Biochemist: An aspartate perched on a short loop between two strands marks this site on our target, the mite group 2 allergen Gly d 2.01.

The target sequence is: GKMNFTDCGHNEIKELSVSNCTGNYCVIHRGKPLTLDAKFDANQDTASVGLVLTAIIDGDIAIDIPGLETNACKLMKCPIRKGEHQELIYNIGEIPDATPEIKAKVKAQLIGEHGVLACGWVDGEVQE

The starting antibody Fv is: VH: EVTLKESGPALVKPTQTLTLTCTFSGFTLSTSGMGVGWIRQPPGKALEWLANIYPKDEKDYNPSLKNRLTISKDTSKNQVVLTMTNMDPVDTATYYCARVFQKTLFVWGQGTMVTVSS VL: DIQMTQSPSSLSASVGDRVTITCLASEDISYKLAWYQQKPGKAPKLLIYAAAYRISGVPSRFSGSGSGTDYTLTISSLQPEDFATYYCQQGNRYPLTFGGGTKVEIK

Predicted structure:
């Protein structure tokens, strides 16, 4: 459902939805599927878009989340032009059983040729 | 931004009690699930975990050290103290304190070398 | 106590080589394994958390894998600054225990 995310860019993200979550806190479960849907307005012309997800624990421990698609052009239309309304849909698949049970801020960044295209984070945790 | 620093004597005599202080900054010992631990390393040898302490005064000790260890905290000073009794030359090591999360040592101090010799 | 057997105890490799270090636990540790790098005269530095989770800022040439009792640290293209001793550590249950270390020397 629709998330009350925190912006870390310049308000490019207009709506963020995460499957089986709503509000300001997301509980995800190992072995369950996860889908991310982000709607944003492009702030630059770019032919390439990178996706970076980072888990931030207790405000200062930053961990790269492995095994994710980093080429966002597989998840949205590229190239993009400044001012276009865009949508990224990422079906991440099942949360691996190896995923540690942690509480974290998960920060998502889209990065174009000219810098950060969009940035948002939500609080959440991993359960069994 | 998170730092830890060990302090204490560089030399102790056999049978004496070692007292080491870990002074840290960039966090407080008040966040649930975040602790401070002590680890030692004899010269040229592997690492050995000693003890952990957490904000609610939960403590865990290496059982191989047969109640020689006491860990305590002073939250107002951002300090953790380790006491180790009946020191022996085999306890000669570099002693580290570290920030602990989920039984993993995320940020380490520089270490302090303690030599046990008569 | 969970014993951690680390192999090899030492190795020499050239810049650009792929290096693999193995850690074997005496019982299932359910991915609760950390990898540390220690350079001479320095404190250990955490590289990998929970078997496969790289600490941000650690170069992407470092990766961790494994499950159950068998875990591996891989350096995909060895660099001169990777000369160090590497330790694994289980966090499944107390007491926390470390492997014996792997000294990596650059030819």

Structural biologist: The structures are computed, and every effect on binding is a judgment drawn from a modelled interface, with nothing measured. Numbering is sequential along each chain. H: and L: mark the binder's heavy and light chains, and target residues have no prefix.

Initially, CDR-H3 meets that aspartate, Asp58, while CDR-L2 runs alongside Ala62 to Pro66. Both also reach the loop around Pro100. Each variant is made from the baseline, the best design so far, and its edits are dropped unless I say otherwise.

Biochemist: Would H:Gln102Arg with L:Tyr31Trp be preferred over the starting design?

Structural biologist: No, the start is predicted to bind far better. Its glutamine hydrogen-bonds to the Glu101 backbone, and its tyrosine rests against Ala98. With both enlarged, the variant cannot be placed reliably, so its contacts offer no explanation.

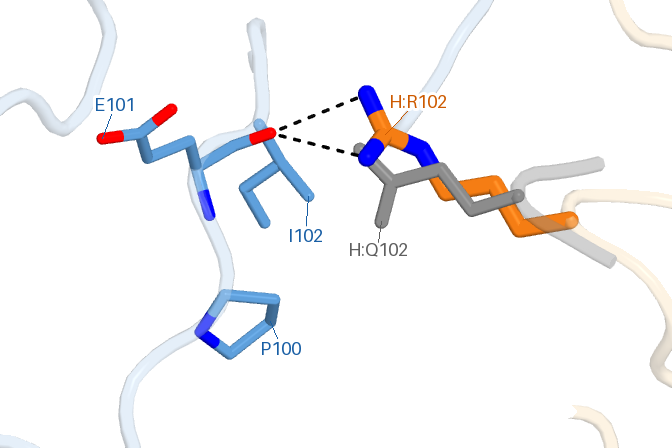
H:Gln102Arg near Pro100, Glu101 and Ile102, with the old side chain gray, the new one orange and target residues blue. The close-ups each come from a single predicted structure, whose polar contacts are dashed; a bond that most other predictions lack is treated as absent in the text.

Biochemist: Do H:Met34Ile, L:Ser30Arg and L:Ile55Leu improve complementarity?

Structural biologist: No, predicted binding worsens. The methionine spans Asp58 and Ile61, whereas the shorter, branched isoleucine reaches only Asp58. Neither light-chain position engages the target much, before or after. Losing Ile61 may matter despite new contacts elsewhere, but that edit isn't isolated.

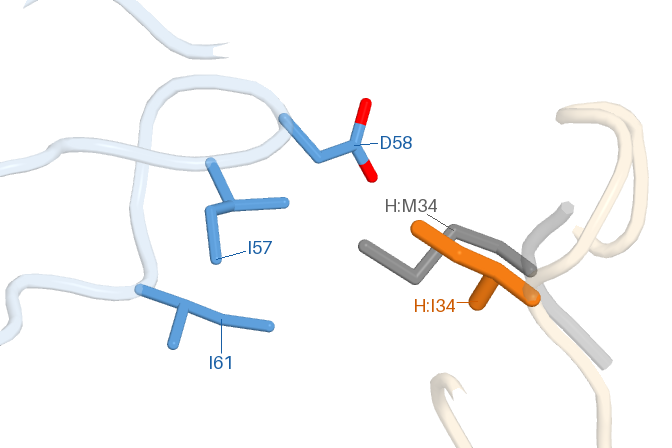
H:Met34Ile beside Ile57, Asp58 and Ile61.

Biochemist: Is combining H:Phe106Val, L:Tyr53Ile and L:Arg54Leu harmful or helpful?

Structural biologist: Very harmful, the prediction suggests. In the baseline, the phenylalanine covers Ile61, the tyrosine lies across Ile63, Pro66 and Pro100, and the arginine salt-bridges Asp64. Removing both rings and the charge plausibly costs too much, and no dependable arrangement emerges.

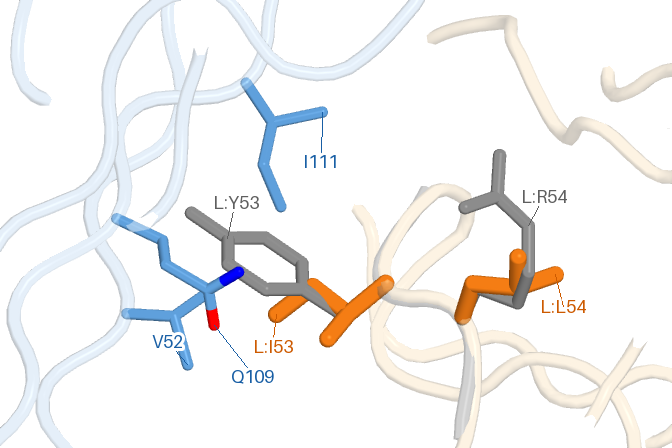
L:Tyr53Ile and L:Arg54Leu with Val52, Gln109 and Ile111, the old binder laid onto the new pose.

Biochemist: If a variant with H:Gln102Asn, L:Tyr31Ala and L:Ala50Phe were built, would it beat the baseline?

Structural biologist: Probably not; it is expected to fall far short. Its placement is uncertain, so I can only reason from the old contacts. Asparagine may not reach the Glu101 backbone, alanine removes the ring against Ala98, and phenylalanine could crowd Pro100.

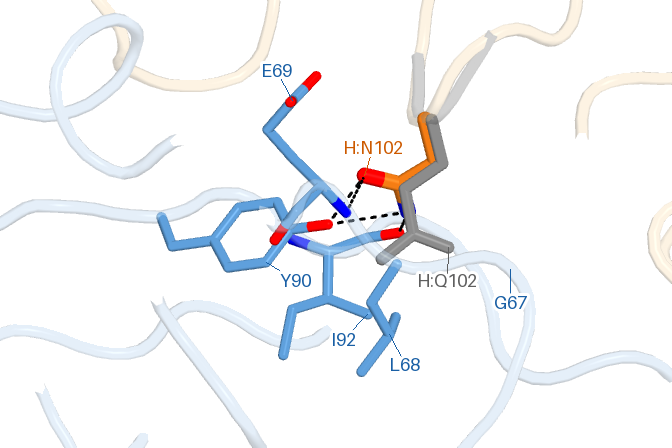
H:Gln102Asn with Leu68, Glu69 and Tyr90, the old binder laid onto the new pose.

Biochemist: Would H:Phe101Leu with L:Tyr49Ile be preferred for engaging the target?

Structural biologist: No, they are predicted to bind about as well as the baseline. Leucine keeps Ile57 but loses Ile102, and the framework isoleucine keeps Ile63 but loses Pro100. Among other shifts, L:Tyr53 gains a hydrogen bond to Thr99, which may compensate.

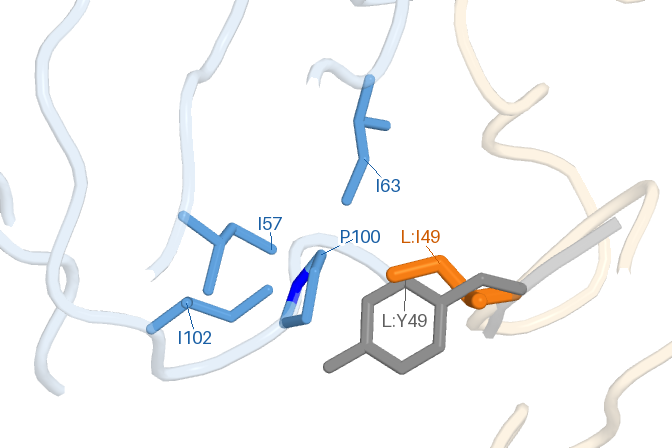
L:Tyr49Ile among Ile57, Ile63, Pro100 and Ile102.

Biochemist: Do H:Gln102His, L:Ala50Leu and L:Arg54Asn make a better fit?

Structural biologist: No, computed binding worsens sharply. The edits replace the donor to the Glu101 backbone, add bulk beside Pro100 and remove the charge facing Asp64. Any could be responsible, and the new complex is too uncertain to tell.

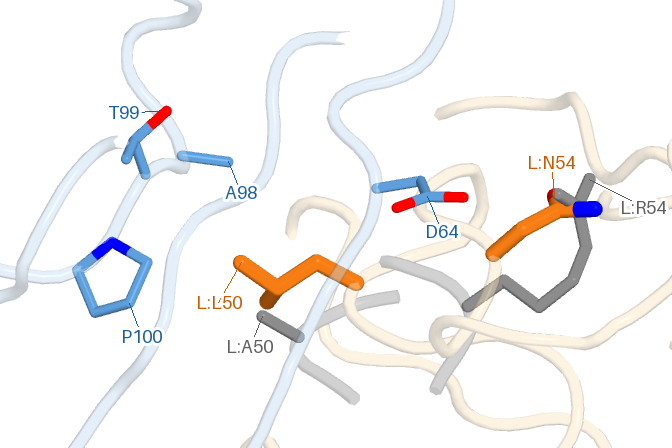
L:Arg54Asn and L:Ala50Leu with Asp64, Ala98, Thr99 and Pro100.

Biochemist: Does H:Phe106Ser with L:Arg54Tyr hurt or help?

Structural biologist: It is predicted to hurt badly. A small, polar serine is a poor substitute for a ring against Ile61, and tyrosine cannot salt-bridge Asp64. Either loss might explain why the binder finds no convincing position.

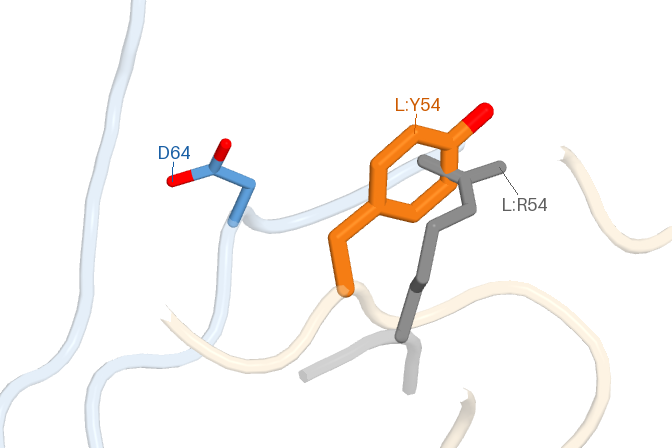
L:Arg54Tyr beside Asp64.

Biochemist: Supposing H:Arg99Val and H:Gln102Trp were built together, would they outdo the baseline?

Structural biologist: Probably not; predicted binding is far weaker. H:Arg99 bridges the negative charges of Asp58 and Asp60, which valine cannot do, and tryptophan brings a large ring to the position facing Glu101. The resulting geometry is unreliable, so both remain suspects.

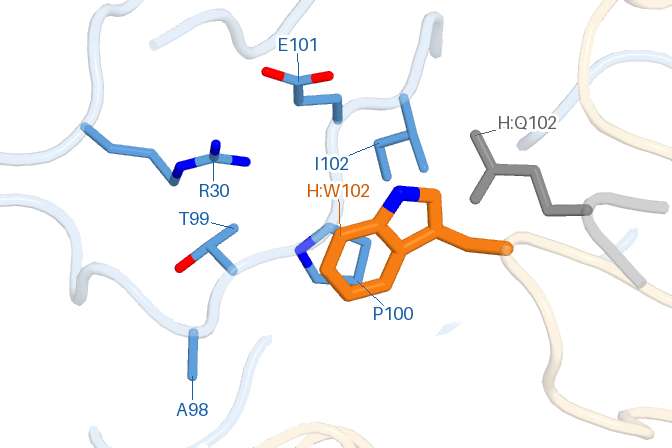
H:Gln102Trp with Arg30 and the loop from Ala98 to Ile102.

Biochemist: Would H:Gln102Arg alone be preferred?

Structural biologist: No, the baseline is modelled as binding far better. Exchanging the glutamine that bonds to the Glu101 backbone is enough, in this background, to leave the binder without a credible placement. The contacts don't reveal why.

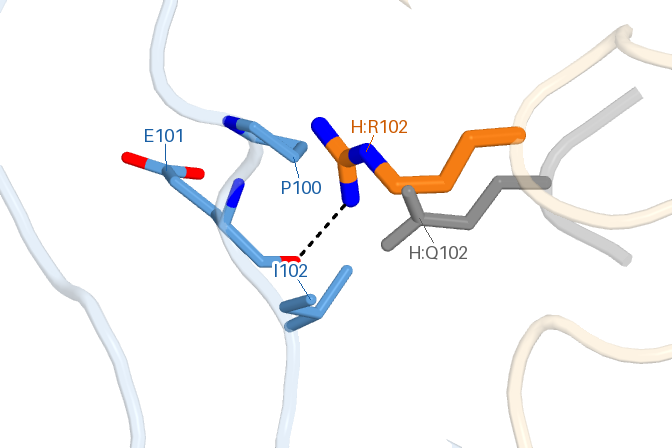
H:Gln102Arg beside Pro100, Glu101 and Ile102.

Biochemist: Do H:Arg99His and L:Ala50Ile improve the interface?

Structural biologist: No, predicted binding falls steeply. Histidine is shorter than arginine and mostly neutral, so it probably serves Asp58 and Asp60 poorly, while isoleucine may be too bulky against Pro100. There are no trustworthy new contacts to separate the two.

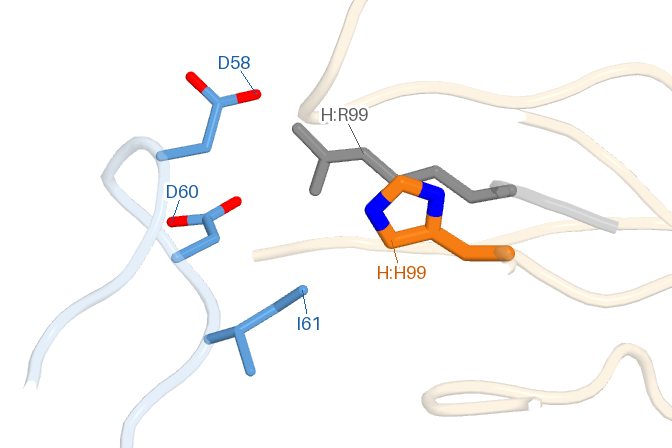
H:Arg99His near Asp58, Asp60 and Ile61.

Biochemist: Is the combination of H:Phe101Leu, H:Gln102Arg and L:Ala52Ile harmful or helpful?

Structural biologist: Helpful, by the prediction, and all three edits enter the baseline. L:Ala52 only grazes Pro66, but isoleucine nestles against Pro66, Pro96 and Ala98, a nonpolar patch suited to it. H:Arg102 keeps the hydrogen bond to the Glu101 backbone and adds contact with Ile102, while H:Leu101 trades Ile57 and Ile102 for Asp58. Elsewhere, L:Tyr53 gains a hydrogen bond to Thr99, though H:Met34 largely disengages and H:Arg99 loses its Asp58 salt bridge.

So the arginine that fares badly alone is accommodated here. Perhaps its smaller neighbour makes room near Ile102, or the new isoleucine steadies the complex; no single edit can take the credit.

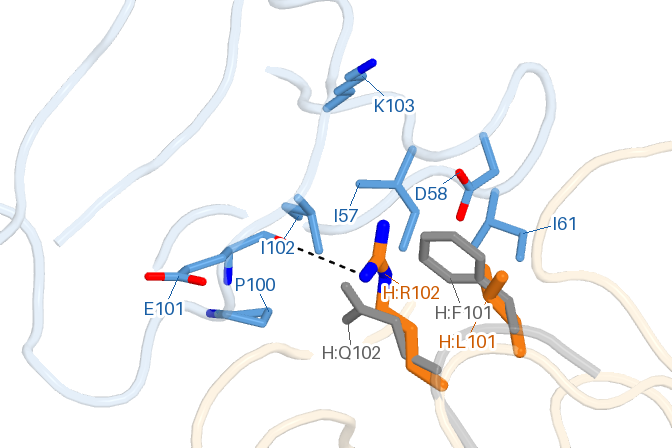
H:Gln102Arg and H:Phe101Leu with Ile57, Asp58, Glu101 and Ile102.

Biochemist: If L:Ser56Arg were built, would it beat this new baseline?

Structural biologist: Probably not; they are predicted to be about even. Arginine keeps the backbone pairing with Ala62 and reaches out to hydrogen-bond with Thr54. However, H:Arg99 trades its Asp60 salt bridge for a bond to the Asp58 backbone, and H:Glu1 comes close to the like-charged Asp60. Gains and losses may cancel.

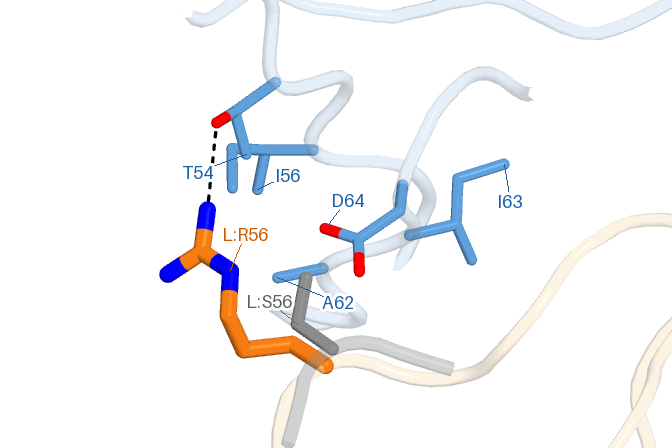
L:Ser56Arg near Thr54, Ala62 and Asp64.

Biochemist: Would a variant carrying H:Met34His, L:Tyr53Thr and L:Arg54Asn be preferred?

Structural biologist: No, the baseline is expected to bind far better. The methionine now hardly reaches Asp58, but the tyrosine lies against Ile63, Ile65 and Pro66 and bonds to Thr99, and the arginine pairs with Asp64. The light-chain edits look costlier, though no reliable structure confirms it.

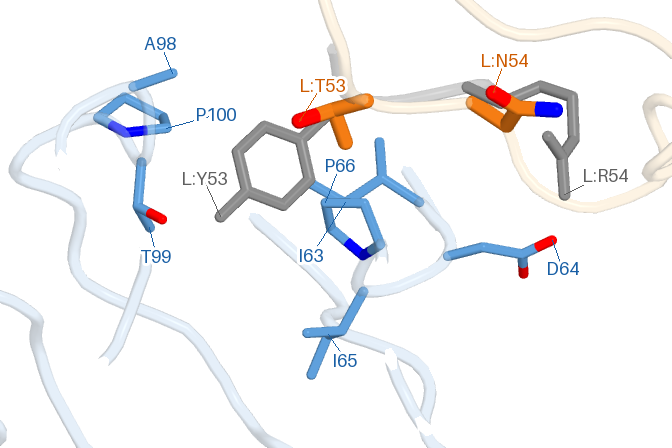
L:Tyr53Thr and L:Arg54Asn with Ile63, Asp64, Pro66 and Thr99.

Biochemist: Do L:Tyr31Arg and L:Ser56Phe improve complementarity?

Structural biologist: No, modelled binding worsens. Phenylalanine keeps Ala62 and spreads onto Val52, Thr54 and Ile63. Arginine exchanges the tyrosine's contact with Asp97 and Ala98 for a hydrogen bond to the Ala98 backbone. Meanwhile, H:Arg102 lets go of Glu101 and Ile102, and L:Tyr49 leaves Pro100. Loosening that loop may outweigh the added surface.

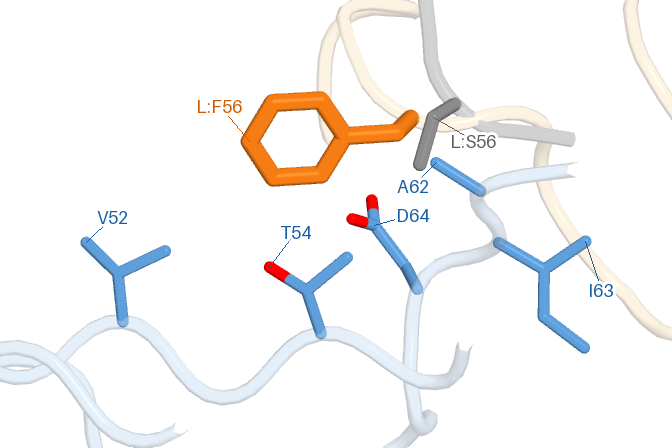
L:Ser56Phe among Val52, Thr54, Ala62 and Ile63.

Biochemist: Are H:Arg102Glu, L:Tyr31Asn and L:Tyr53Phe together harmful or helpful?

Structural biologist: Severely harmful, as computed. Glutamate brings negative charge toward Glu101, asparagine removes the ring over Asp97 and Ala98, and phenylalanine lacks the hydroxyl for bonding to Thr99. Each is a plausible cost, but the variant's position is too doubtful to assign blame.

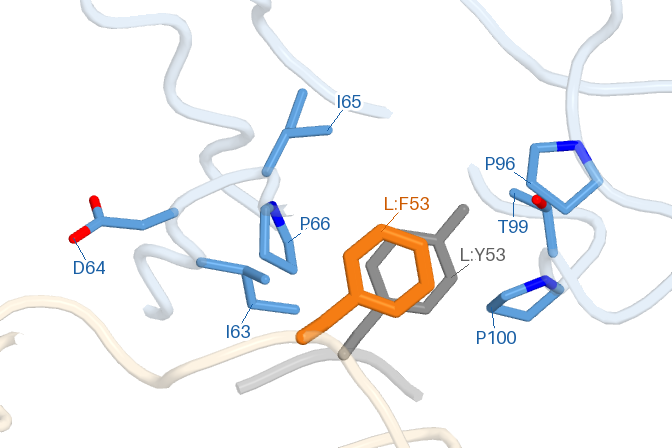
L:Tyr53Phe near Ile63, Pro66, Thr99 and Pro100.

Biochemist: Assuming H:Gly26His, H:Arg99His and L:Tyr31Ile were built in, would that variant win?

Structural biologist: Probably not; it is predicted to trail far behind. The glycine merely brushes Asp60, whereas the arginine salt-bridges it and leans on Ile61, and the tyrosine covers Asp97 and Ala98. Losing the positive charge is again a likely contributor, although no clear binding mode emerges.

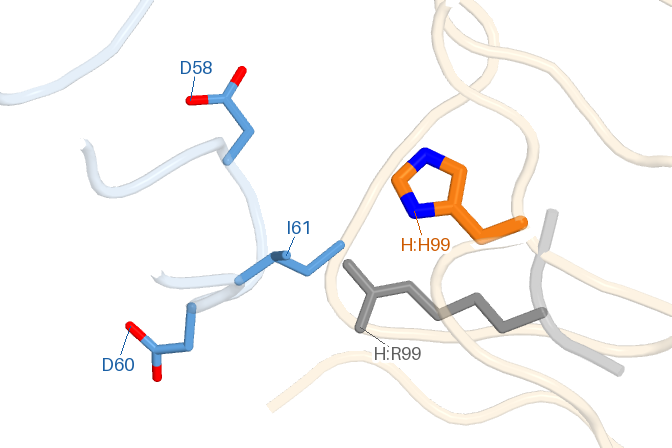
H:Arg99His beside Asp58, Asp60 and Ile61.

Biochemist: Would H:Leu29Arg be preferred over the baseline?

Structural biologist: Yes, it is predicted to bind better, and it is carried forward. Neither residue at this CDR-H1 position makes lasting contact with the target. Instead, H:Arg99 regains its Asp58 salt bridge and bonds to that residue's backbone, while H:Leu101 picks up Ile57. The effect seems indirect, perhaps through a shifted loop or longer-range attraction to this acidic site.

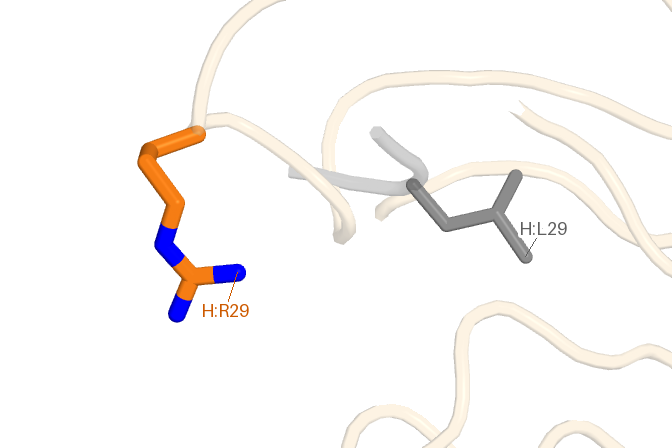
H:Leu29Arg, with the old binder laid onto the new pose and no target residue close enough to draw.

Biochemist: Do L:Tyr49Ile and L:Ser56His improve the fit?

Structural biologist: Yes, predicted binding improves slightly, and both join the baseline. Isoleucine holds Ile63 and gives up Pro100. Histidine keeps the backbone pairing with Ala62 and the hydrogen bond to Asp64, and now rests against Asp64 too, but loses serine's side-chain bonds to the target backbone. That mixed exchange doesn't clearly explain the small gain.

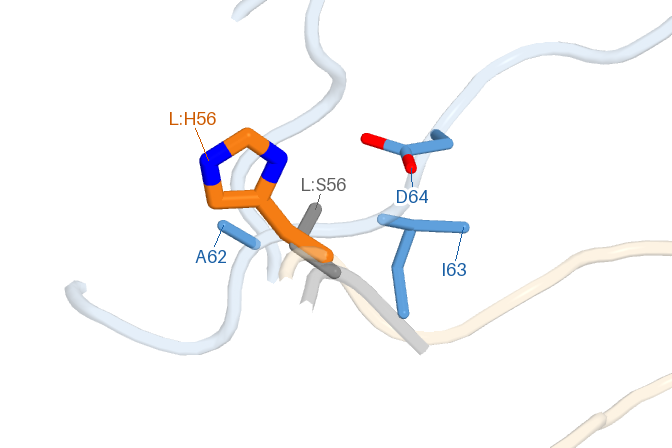
L:Ser56His alongside Ala62, Ile63 and Asp64.

Biochemist: Is H:Arg99Tyr harmful or helpful?

Structural biologist: Harmful, according to the prediction. Tyrosine still touches Ile61 and hydrogen-bonds to Asp58, but the salt bridges to Asp58 and Asp60 disappear. New contacts from H:Val2 and H:Thr28 to Asp60 apparently don't make up for them. As a lone edit, this is the clearest sign that charge matters here.

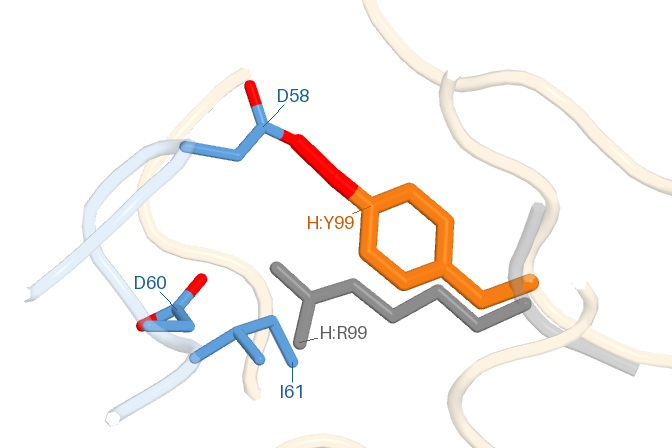
H:Arg99Tyr with Asp58, Asp60 and Ile61.

Biochemist: Which design is best overall?

Structural biologist: The one carrying H:Leu29Arg, H:Phe101Leu, H:Gln102Arg, L:Tyr49Ile, L:Ala52Ile and L:Ser56His. It is predicted to bind far better than the start, with a confidently modelled interface.

Its sequence is: VH: EVTLKESGPALVKPTQTLTLTCTFSGFTRSTSGMGVGWIRQPPGKALEWLANIYPKDEKDYNPSLKNRLTISKDTSKNQVVLTMTNMDPVDTATYYCARVLRKTLFVWGQGTMVTVSS VL: DIQMTQSPSSLSASVGDRVTITCLASEDISYKLAWYQQKPGKAPKLLIIAAIYRIHGVPSRFSGSGSGTDYTLTISSLQPEDFATYYCQQGNRYPLTFGGGTKVEIK

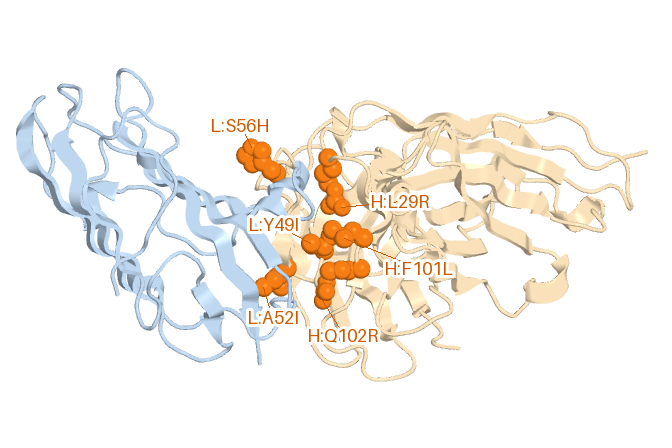
The whole final complex, with the target pale blue, the binder pale orange and side chains that differ from the start as orange spheres.

Biochemist: So what does this target want from a binder?

Structural biologist: The predictions favor positive charge at its acidic turn and nonpolar side chains over its isoleucines and prolines. In the heavy chain, H:Arg99 pairs with Asp58 and Asp60, while H:Leu101 and H:Phe106 between them cover Ile57 and Ile61. H:Arg29 seems to help indirectly. H:Arg102 reaches the Glu101 backbone, but is favored only in the company of H:Leu101 and L:Ile52.

In the light chain, they favor hydrophobic L:Ile52 against Pro66 and Pro96, L:Tyr53 with its ring on Ile63 and Pro66 and its hydroxyl toward Thr99, and L:Tyr31 over Asp97 and Ala98. L:Arg54 and L:His56 pair their backbones with Asp64 and Ala62, and L:Ile49 suffices against Ile63.

They argue against neutral replacements for H:Arg99. More tentatively, since those edits come in groups, they also discourage enlarging L:Ala50 or replacing L:Arg54, L:Tyr31, L:Tyr53 or H:Phe106. Extra contact on the strands appears to be a poor trade when it loosens the hold on the Pro100 loop.